The surface this binder covers is a mostly helical patch of the transcription termination factor Rho from Eubacteriales, where leucines and valines lie among lysines, glutamates and a connecting loop. The binder is a 71-residue miniprotein with three helices.

Target sequence: MEFKYQLIRMNVVKVTNDDDVRDKLIGQGFELIEKKKVVPVEDVNQLTVEKLKELAKEKGLEGYSKLSKDELIKLLEEN

Starting binder: SPEYRWTMEDMREVMEVMVRLIEKKKTREEKLEKAITLMKIFVEVASDNMPKEEAEEVIQEFMERVKEVLQ

Modelled complex:
């Protein structure tokens, strides 16, 4: 599992995905280590209907709304 | 052209298929990746094929089902 943030203080390394924990650790004297590539993972618990509508507009999923129900189900089950 | 091709029941049928596909993944990370992809498809289909109020309702239902699967 890759973490969004890695922080170090006096040879102690801590990791977190949480912005608030990051800020708390910085307040305790930890320094943020520059991350290598992090696999993007969105937190579903923070998603809202409005955010999902924004994501759908990004157009990575063109053509699915044109399918009938049966065509969509068939495509989903084949993948 | 027809403006509304899908009922709430049609969307719920698709939702059940999508939930099963998410549940088949072995790790939480795989489930999350699949869920995000499927949720984007679901939102686009609902938004394009049903009235706004019904689309928002069924999208919220799917979001709650996904959160339960990812617990």
């Amino acid at each position: 599992m890759e973490f969004k943030y890695q922080l170090i203080r006096m040879n102690v390394v801590k990791v977190t995905n949480d912005d608030d924990v990051r800020d708390k650790l910085i307040g305790q004297g930890f320094e943020l280590i520059e991350k290598k590539k992090v696999v993007p993972v969105e937190d579903v618990n923070q998603l809202t209907v409005e955010k999902l509508k924004e994501l759908a507009k990004e157009k990575g999923l063109e053509g699915y709304s044109k399918l009938s129900k049966d065509e969509l189900i068939k495509l989903l089950e084949e993948n | 052209s027809p403006e509304y091709r899908w009922t709430m029941e049609d969307m719920r049928e698709v939702m059940e298929v999508m939930v099963r596909l998410i549940e088949k993944k072995k790790t939480r990370e795989e489930k999350l990746e699949k869920a995000i992809t499927l949720m984007k498809i679901f939102v686009e289909v609902a938004s394009d094929n049903m009235p706004k109020e019904e689309a928002e309702e069924v999208i919220q239902e799917f979001m709650e089902r996904v959160k339960e699967v990812l617990q």

Every structure and outcome here is a computed view of the interface, with nothing measured at the bench.

Does the first substitution, Leu32→Lys, raise, lower or preserve binding to the target? Prediction: it preserves it. Leu32, on the binder's second helix, rests against target Val44, and lysine keeps that contact, plausibly through the hydrocarbon stretch below its charged tip. The starting design remains the running best.

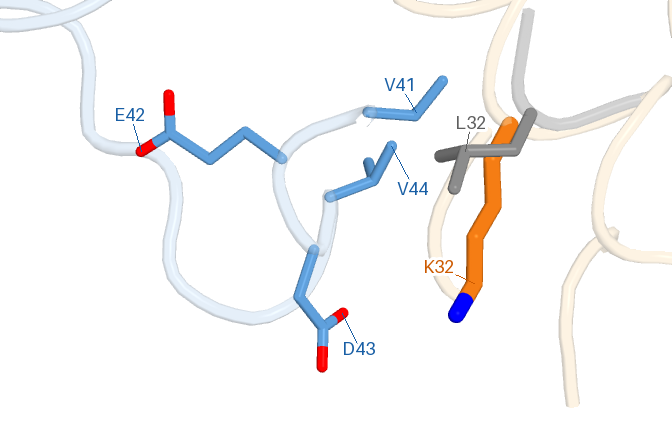
Leu32→Lys near target Val41 and Val44, with the old side chain gray, the new one orange and target residues blue. In every panel, a dashed line is a polar contact in that particular model; some don't hold up in repeat predictions, and the text doesn't count them.

Does Glu56→Met weaken or strengthen the association? Prediction: it weakens it. On the binder's third helix, Glu56 forms a salt bridge with target Lys53 while lying near the like charge of target Glu50. Methionine gives up both and touches target Val49, which loses its contact with binder Met63. The new nonpolar contact may therefore only replace an existing one. Glutamate stays.

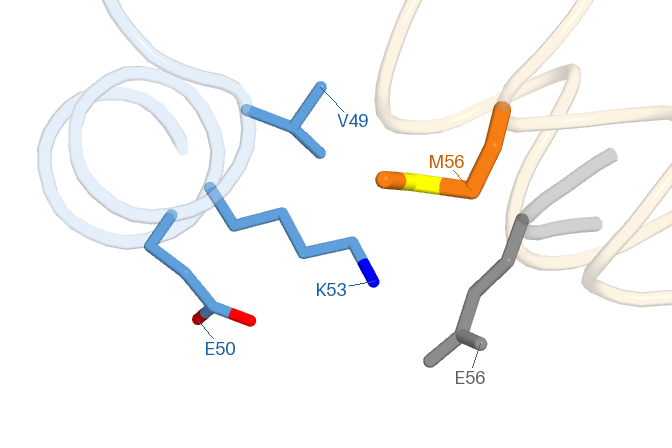
Glu56→Met with target Val49, Glu50 and Lys53.

Would you call Lys40→Leu a gain or a loss for binding? Prediction: seemingly a gain. From the binder's second helix, Lys40 lies against target Leu55 and Leu61. Leucine keeps these and adds target Leu52 and Ala56, while binder Glu44 shifts its packing from target Ser65 to Ala56. Such a greasy patch probably suits an uncharged side chain better. Leu40 enters the running best.

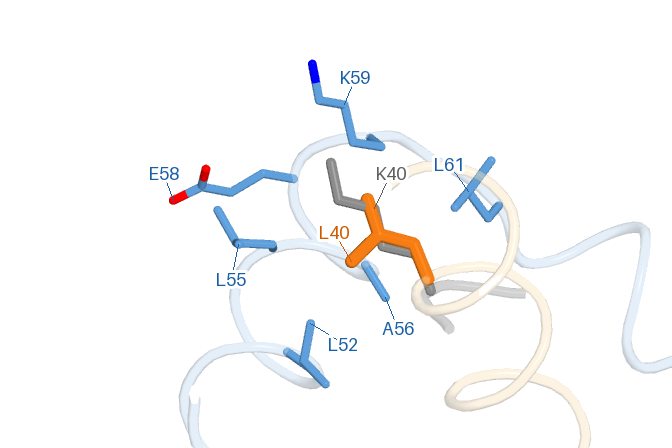
Lys40→Leu among target Leu52, Leu55, Ala56 and Leu61.

If Glu33→Lys goes into the binder, is the complex more or less stable? Prediction: about equally stable. Neither side chain at this second-helix position makes lasting contact with the target, which likely explains why reversing the charge matters so little. The substitution is not kept.

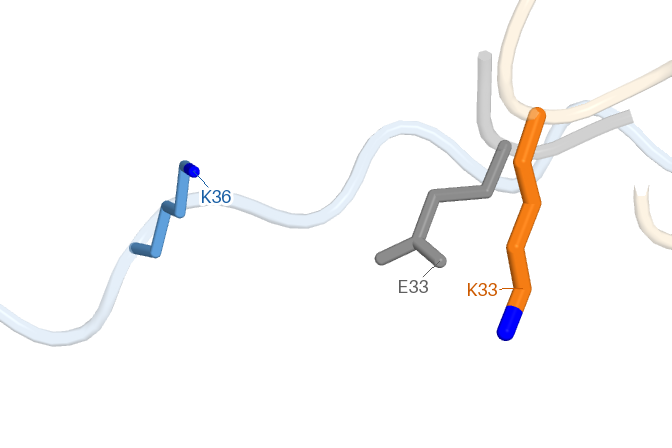
Glu33→Lys, shown with target Lys36.

Would Glu56→His disrupt binding? Prediction: no, binding looks undisturbed. Histidine trades the salt bridge to target Lys53 for contact with target Val49, and binder Leu40 now reaches target Lys59. Methionine makes a similar trade and fares worse, though in a binder still carrying Lys40, so losing the bridge does not alone decide the outcome. The running best retains Glu56.

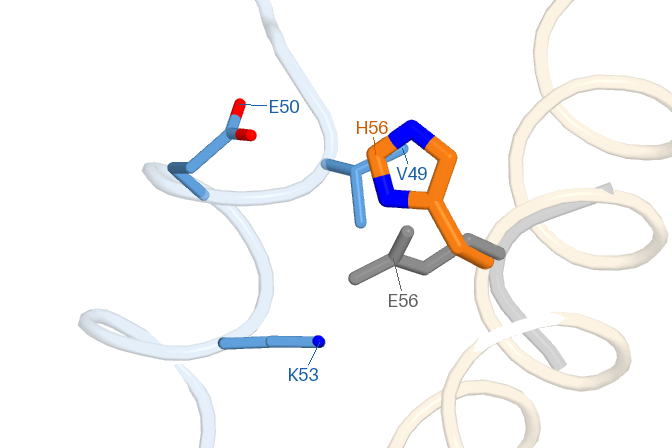
Glu56→His beside target Val49, Glu50 and Lys53.

Is binding raised, lowered or preserved by Leu40→Ile? Prediction: raised. Isoleucine keeps target Leu52, Leu55, Ala56 and Leu61 and adds Lys59. A helical turn away, binder Glu44 leaves target Ala56 and Leu61 for Glu62 and Gly63, hydrogen bonding to the Gly63 backbone, while binder Val43 loses target Leu52. Moving the side chain's branch point may help this whole stretch of helix settle against the target loop. Ile40 is carried forward.

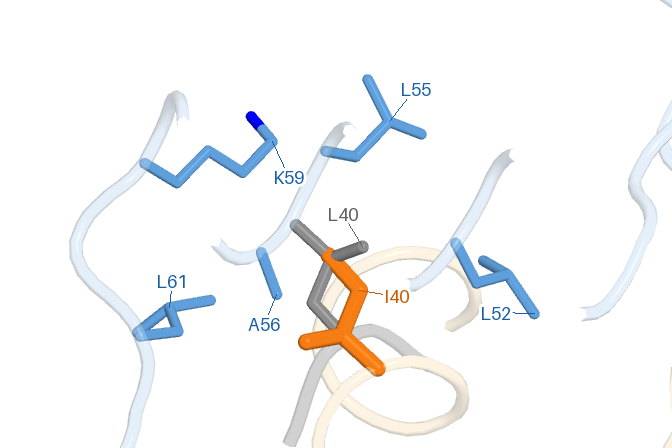
Leu40→Ile with target Leu52, Leu55, Ala56, Lys59 and Leu61.

Does Asn49→Asp strengthen or weaken the binder's hold? Prediction: it does neither. Asn49, on the binder's second helix, hydrogen bonds to the backbone of target Ser65, a residue that aspartate only grazes. Binder Ile41 meanwhile gains contact with target Leu72. Perhaps the bond is worth little, or the new packing offsets its loss. Asparagine stays.

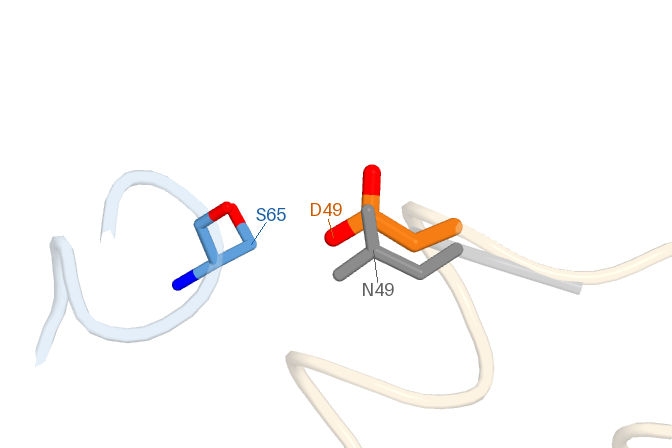
Asn49→Asp next to target Ser65.

In your view, is Glu44→Tyr a gain or a loss for binding? Prediction: seemingly a large loss. Glu44, on the binder's second helix, lies along the target from Glu62 to Ser65, hydrogen bonding to the backbone of Gly63, Tyr64 and Ser65 and to the Ser65 side chain. Tyrosine touches target Ala56 and Glu62 but makes none of those bonds. A carboxylate can accept hydrogen bonds from several directions, which a bulky phenol probably cannot imitate here. Glutamate is retained.

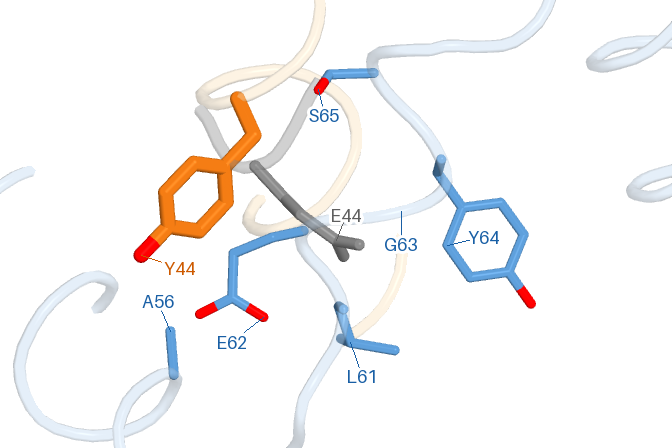
Glu44→Tyr with target Ala56 and the stretch from Leu61 to Ser65.

With Ser47→Thr in place, would the complex be more or less stable? Prediction: more stable. Ser47, on the binder's second helix, only brushes target Lys53, whereas threonine both hydrogen bonds to it and leans against it. Binder Ile59 also gains contact with target Val49. The added methyl group may supply packing while orienting the hydroxyl. Thr47 joins Ile40 in the running best.

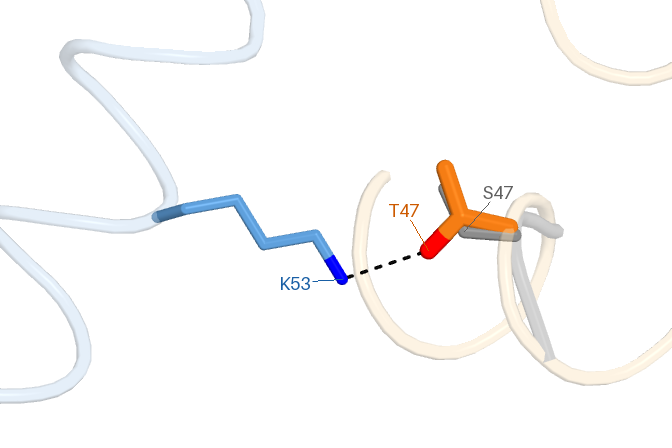
Ser47→Thr beside target Lys53.

Would Ile40→Trp disrupt binding? Prediction: yes, severely. Tryptophan keeps target Ala56 and Leu61 but loses Leu52, Leu55 and Lys59. Elsewhere, binder Leu32 parts from target Val41, and binder Lys34 from target Asn79. The large ring apparently cannot sit where isoleucine does and may shift the helix. Ile40 remains.

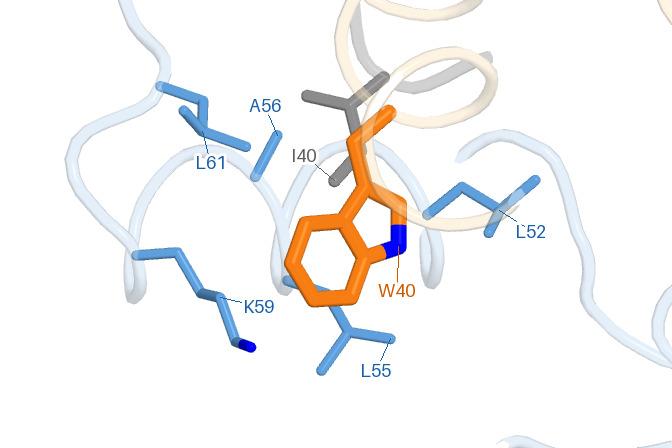
Ile40→Trp among target Leu52, Leu55, Ala56, Lys59 and Leu61.

Does Glu44→Arg raise, lower or preserve binding? Prediction: it lowers it sharply. Arginine lies against target Leu61 and Glu62, and glutamate's hydrogen bonds disappear. Binder Thr47 also loses its bond to target Lys53, which pairs with binder Glu56 instead. Arginine is a hydrogen bond donor, and this site seems to call for an acceptor. The running best is unchanged.

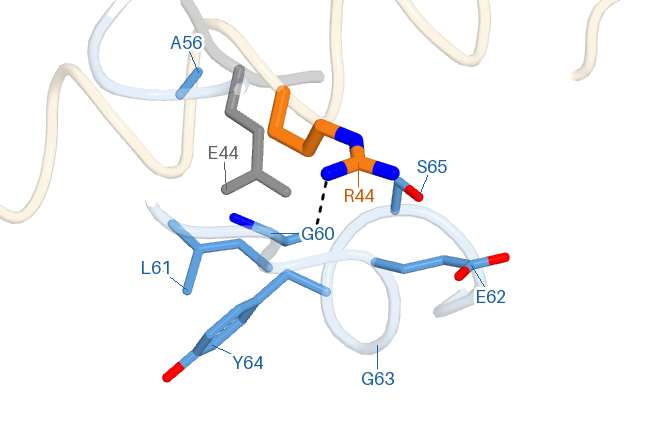
Glu44→Arg with target Ala56 and the stretch from Gly60 to Ser65.

Is the association weakened or strengthened by Lys34→Glu? Prediction: neither. Lys34, on the binder's second helix, hydrogen bonds to the backbone of target Asn79, while glutamate finds no regular partner. A bond to the likely mobile end of the target chain may be worth little, and new contacts, including binder Val17 with target Leu76, may compensate. Lysine stays.

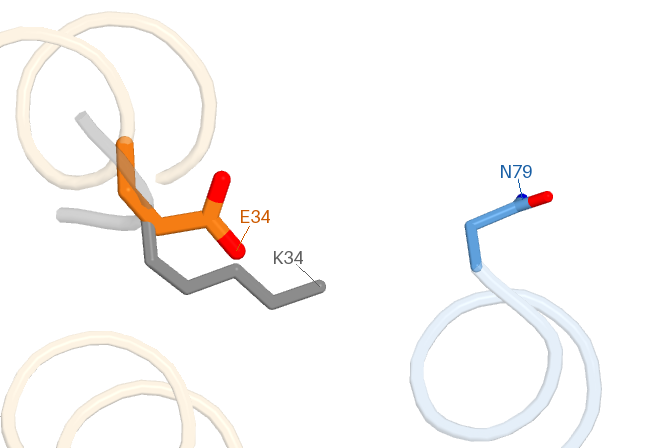
Lys34→Glu near target Asn79.

Would you judge Glu44→Ser a gain or a loss for binding? Prediction: seemingly a loss. Serine only skims target Leu61 and Ser65 and appears too short to make glutamate's hydrogen bonds. The setback is smaller than with tyrosine or arginine, perhaps because serine forfeits the bonds without also adding bulk. Binder Glu44 is kept.

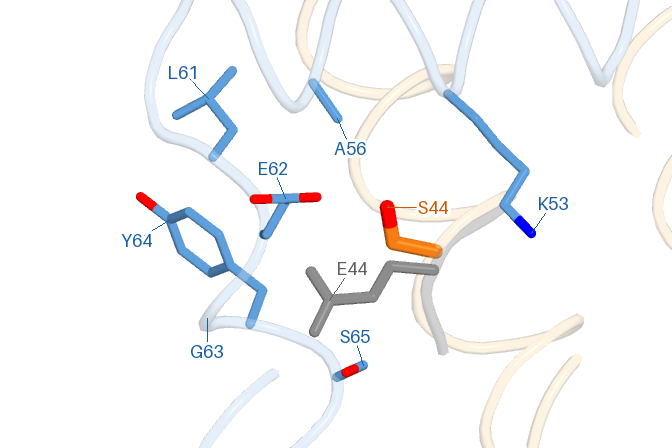
Glu44→Ser with target Leu61, Glu62, Gly63, Tyr64 and Ser65.

If the binder takes Ile40→Phe, is the complex more or less stable? Prediction: far less stable. Phenylalanine touches the same target residues as isoleucine, so its own contacts do not explain the drop. However, binder Glu44 loses its packing with target Gly63 and its bond to the Ser65 side chain, and binder Leu70 leaves target Val44. The rigid ring may fit only at the expense of the wider interface. It is not adopted.

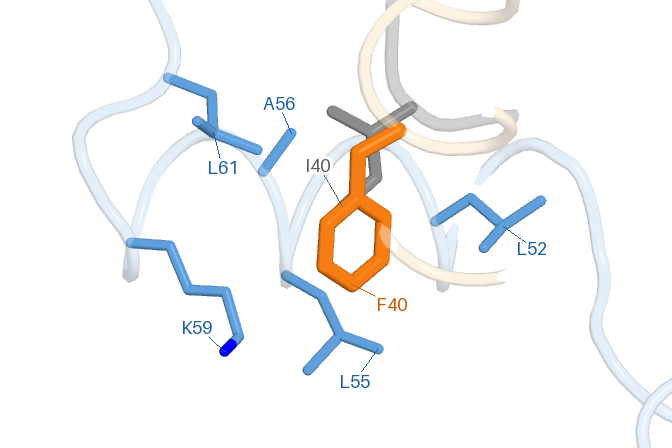
Ile40→Phe against target Leu52, Leu55, Ala56, Lys59 and Leu61.

Would Ile40→Met disrupt binding? Prediction: no, binding looks much the same. Methionine covers the same target residues as isoleucine. Binder Glu44 loses packing with target Gly63 but keeps its hydrogen bonds, and binder Ile41 gains target Leu61. A flexible nonpolar chain can presumably adapt where a ring cannot. With no clear advantage to the change, Ile40 stays.

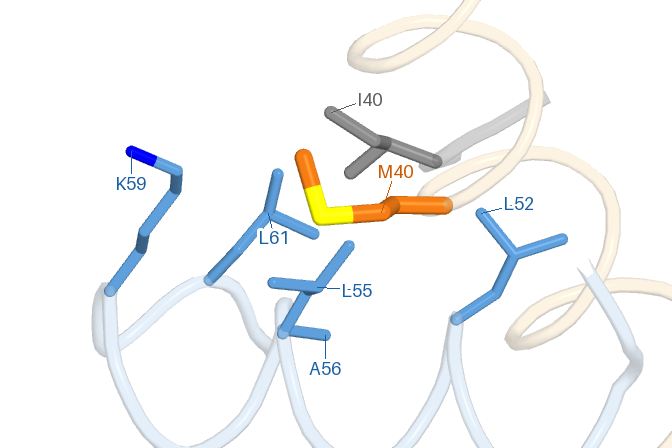
Ile40→Met with target Leu52, Leu55, Ala56, Lys59 and Leu61.

Does Trp6→Ile leave binding higher, lower or unchanged? Prediction: lower. From the loop before the binder's first helix, Trp6 spans target Ser68, Lys69 and Leu72. Isoleucine falls short of Leu72, and although binder Val45 picks up that contact, binder Glu44 loses its bond to the side chain of target Ser65. Here a broad ring seems useful, and tryptophan is retained.

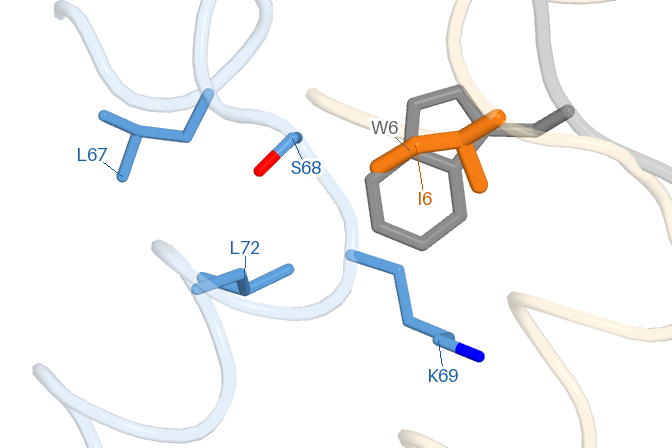
Trp6→Ile near target Leu67, Ser68, Lys69 and Leu72.

Does Ile41→Leu weaken or strengthen the association? Prediction: it weakens it greatly. Ile41, on the binder's second helix, meets target Tyr64, and leucine keeps that contact while adding target Leu72. Yet binder Glu44 loses its packing with target Gly63 and Tyr64 and its bond to the Tyr64 backbone. That disturbance probably outweighs the gains, even new bonds from binder Arg5 to the backbone of target Lys66 and Leu67. Isoleucine remains.

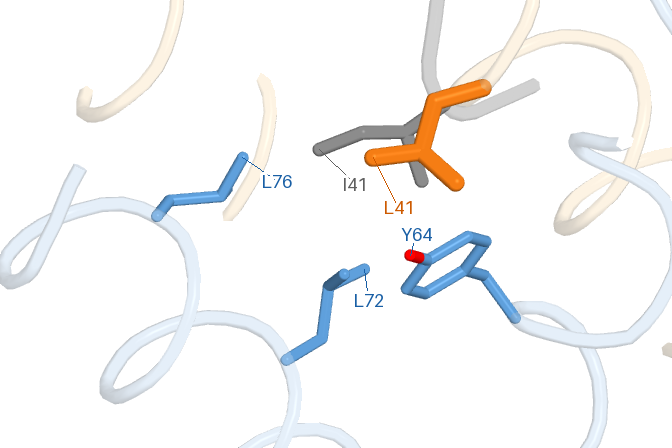
Ile41→Leu with target Tyr64, Leu72 and Leu76.

What do you make of Ile40→Pro, a gain or a loss for binding? Prediction: seemingly a heavy loss. Proline touches target Leu52, Leu55 and Ala56 but misses Lys59 and Leu61, and binder Glu44 lets go of target Glu62 and Gly63. Besides being short, proline lacks the backbone amide hydrogen a helix relies on, so it may distort this segment. The running best keeps Ile40.

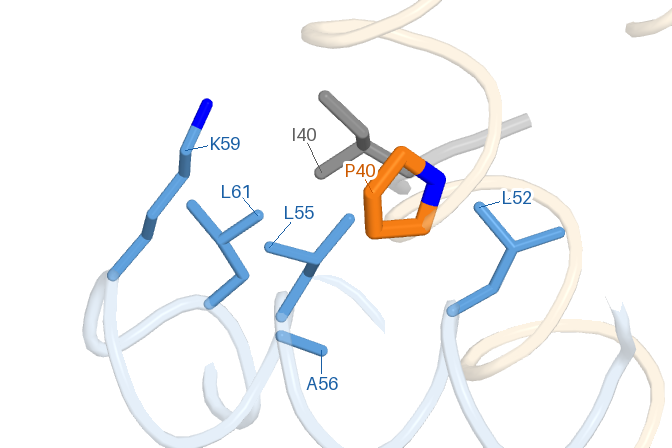
Ile40→Pro among target Leu52, Leu55, Ala56, Lys59 and Leu61.

Would Ile36→Leu make the complex more or less stable? Prediction: about equally stable. Ile36, on the binder's second helix, makes only glancing contact with target Leu47, Leu52 and Leu55. Leucine extends that light touch to target Val41 and Lys59, while binder Ile40 loses Lys59. Neither isomer engages firmly, which may explain the tie, and isoleucine stays.

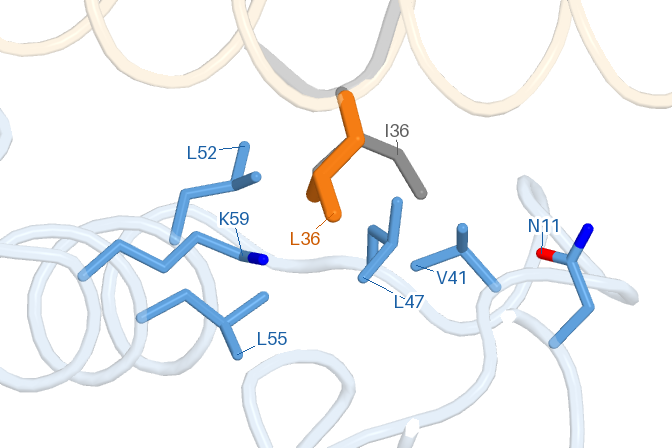
Ile36→Leu with target Val41, Leu47, Leu52, Leu55 and Lys59.

The best design from these trials carries Lys40→Ile + Ser47→Thr. It is predicted to bind far better than the starting design, and its interface is modelled with confidence.

Final binder: SPEYRWTMEDMREVMEVMVRLIEKKKTREEKLEKAITLMIIFVEVATDNMPKEEAEEVIQEFMERVKEVLQ

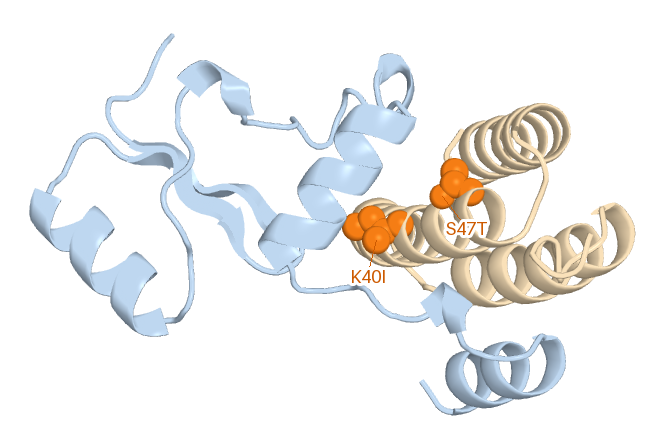
The whole final complex, with the target pale blue, the binder pale orange and the side chains from Lys40→Ile + Ser47→Thr as orange spheres.

So what does this target want from a binder? The predictions favor a second helix that pairs nonpolar packing with well-placed hydrogen bonds. Binder position 40 does best with isoleucine, or about equally with methionine, against target Leu52, Leu55, Ala56 and Leu61. Position 44 favors glutamate, bonded to the target from Gly63 to Ser65. Position 41 favors isoleucine against target Tyr64, and position 47 threonine at target Lys53. Outside that helix, binder Trp6 is preferred over isoleucine for covering target Ser68, Lys69 and Leu72. The binder's first helix adds salt bridges from Asp10 and Glu13 to target Lys69 and nonpolar cover for target Leu72, Ile73 and Leu76, though no trial tests it.

Binder positions 32, 33, 34, 36 and 49 tolerate the substitutions tried. The predictions argue against lysine, aromatic rings or proline at 40, against methionine at 56, and against replacing Glu44. They also disfavor changes that loosen that glutamate's hydrogen bonds to the backbone of target Gly63 or Tyr64, even one as modest as Ile41→Leu.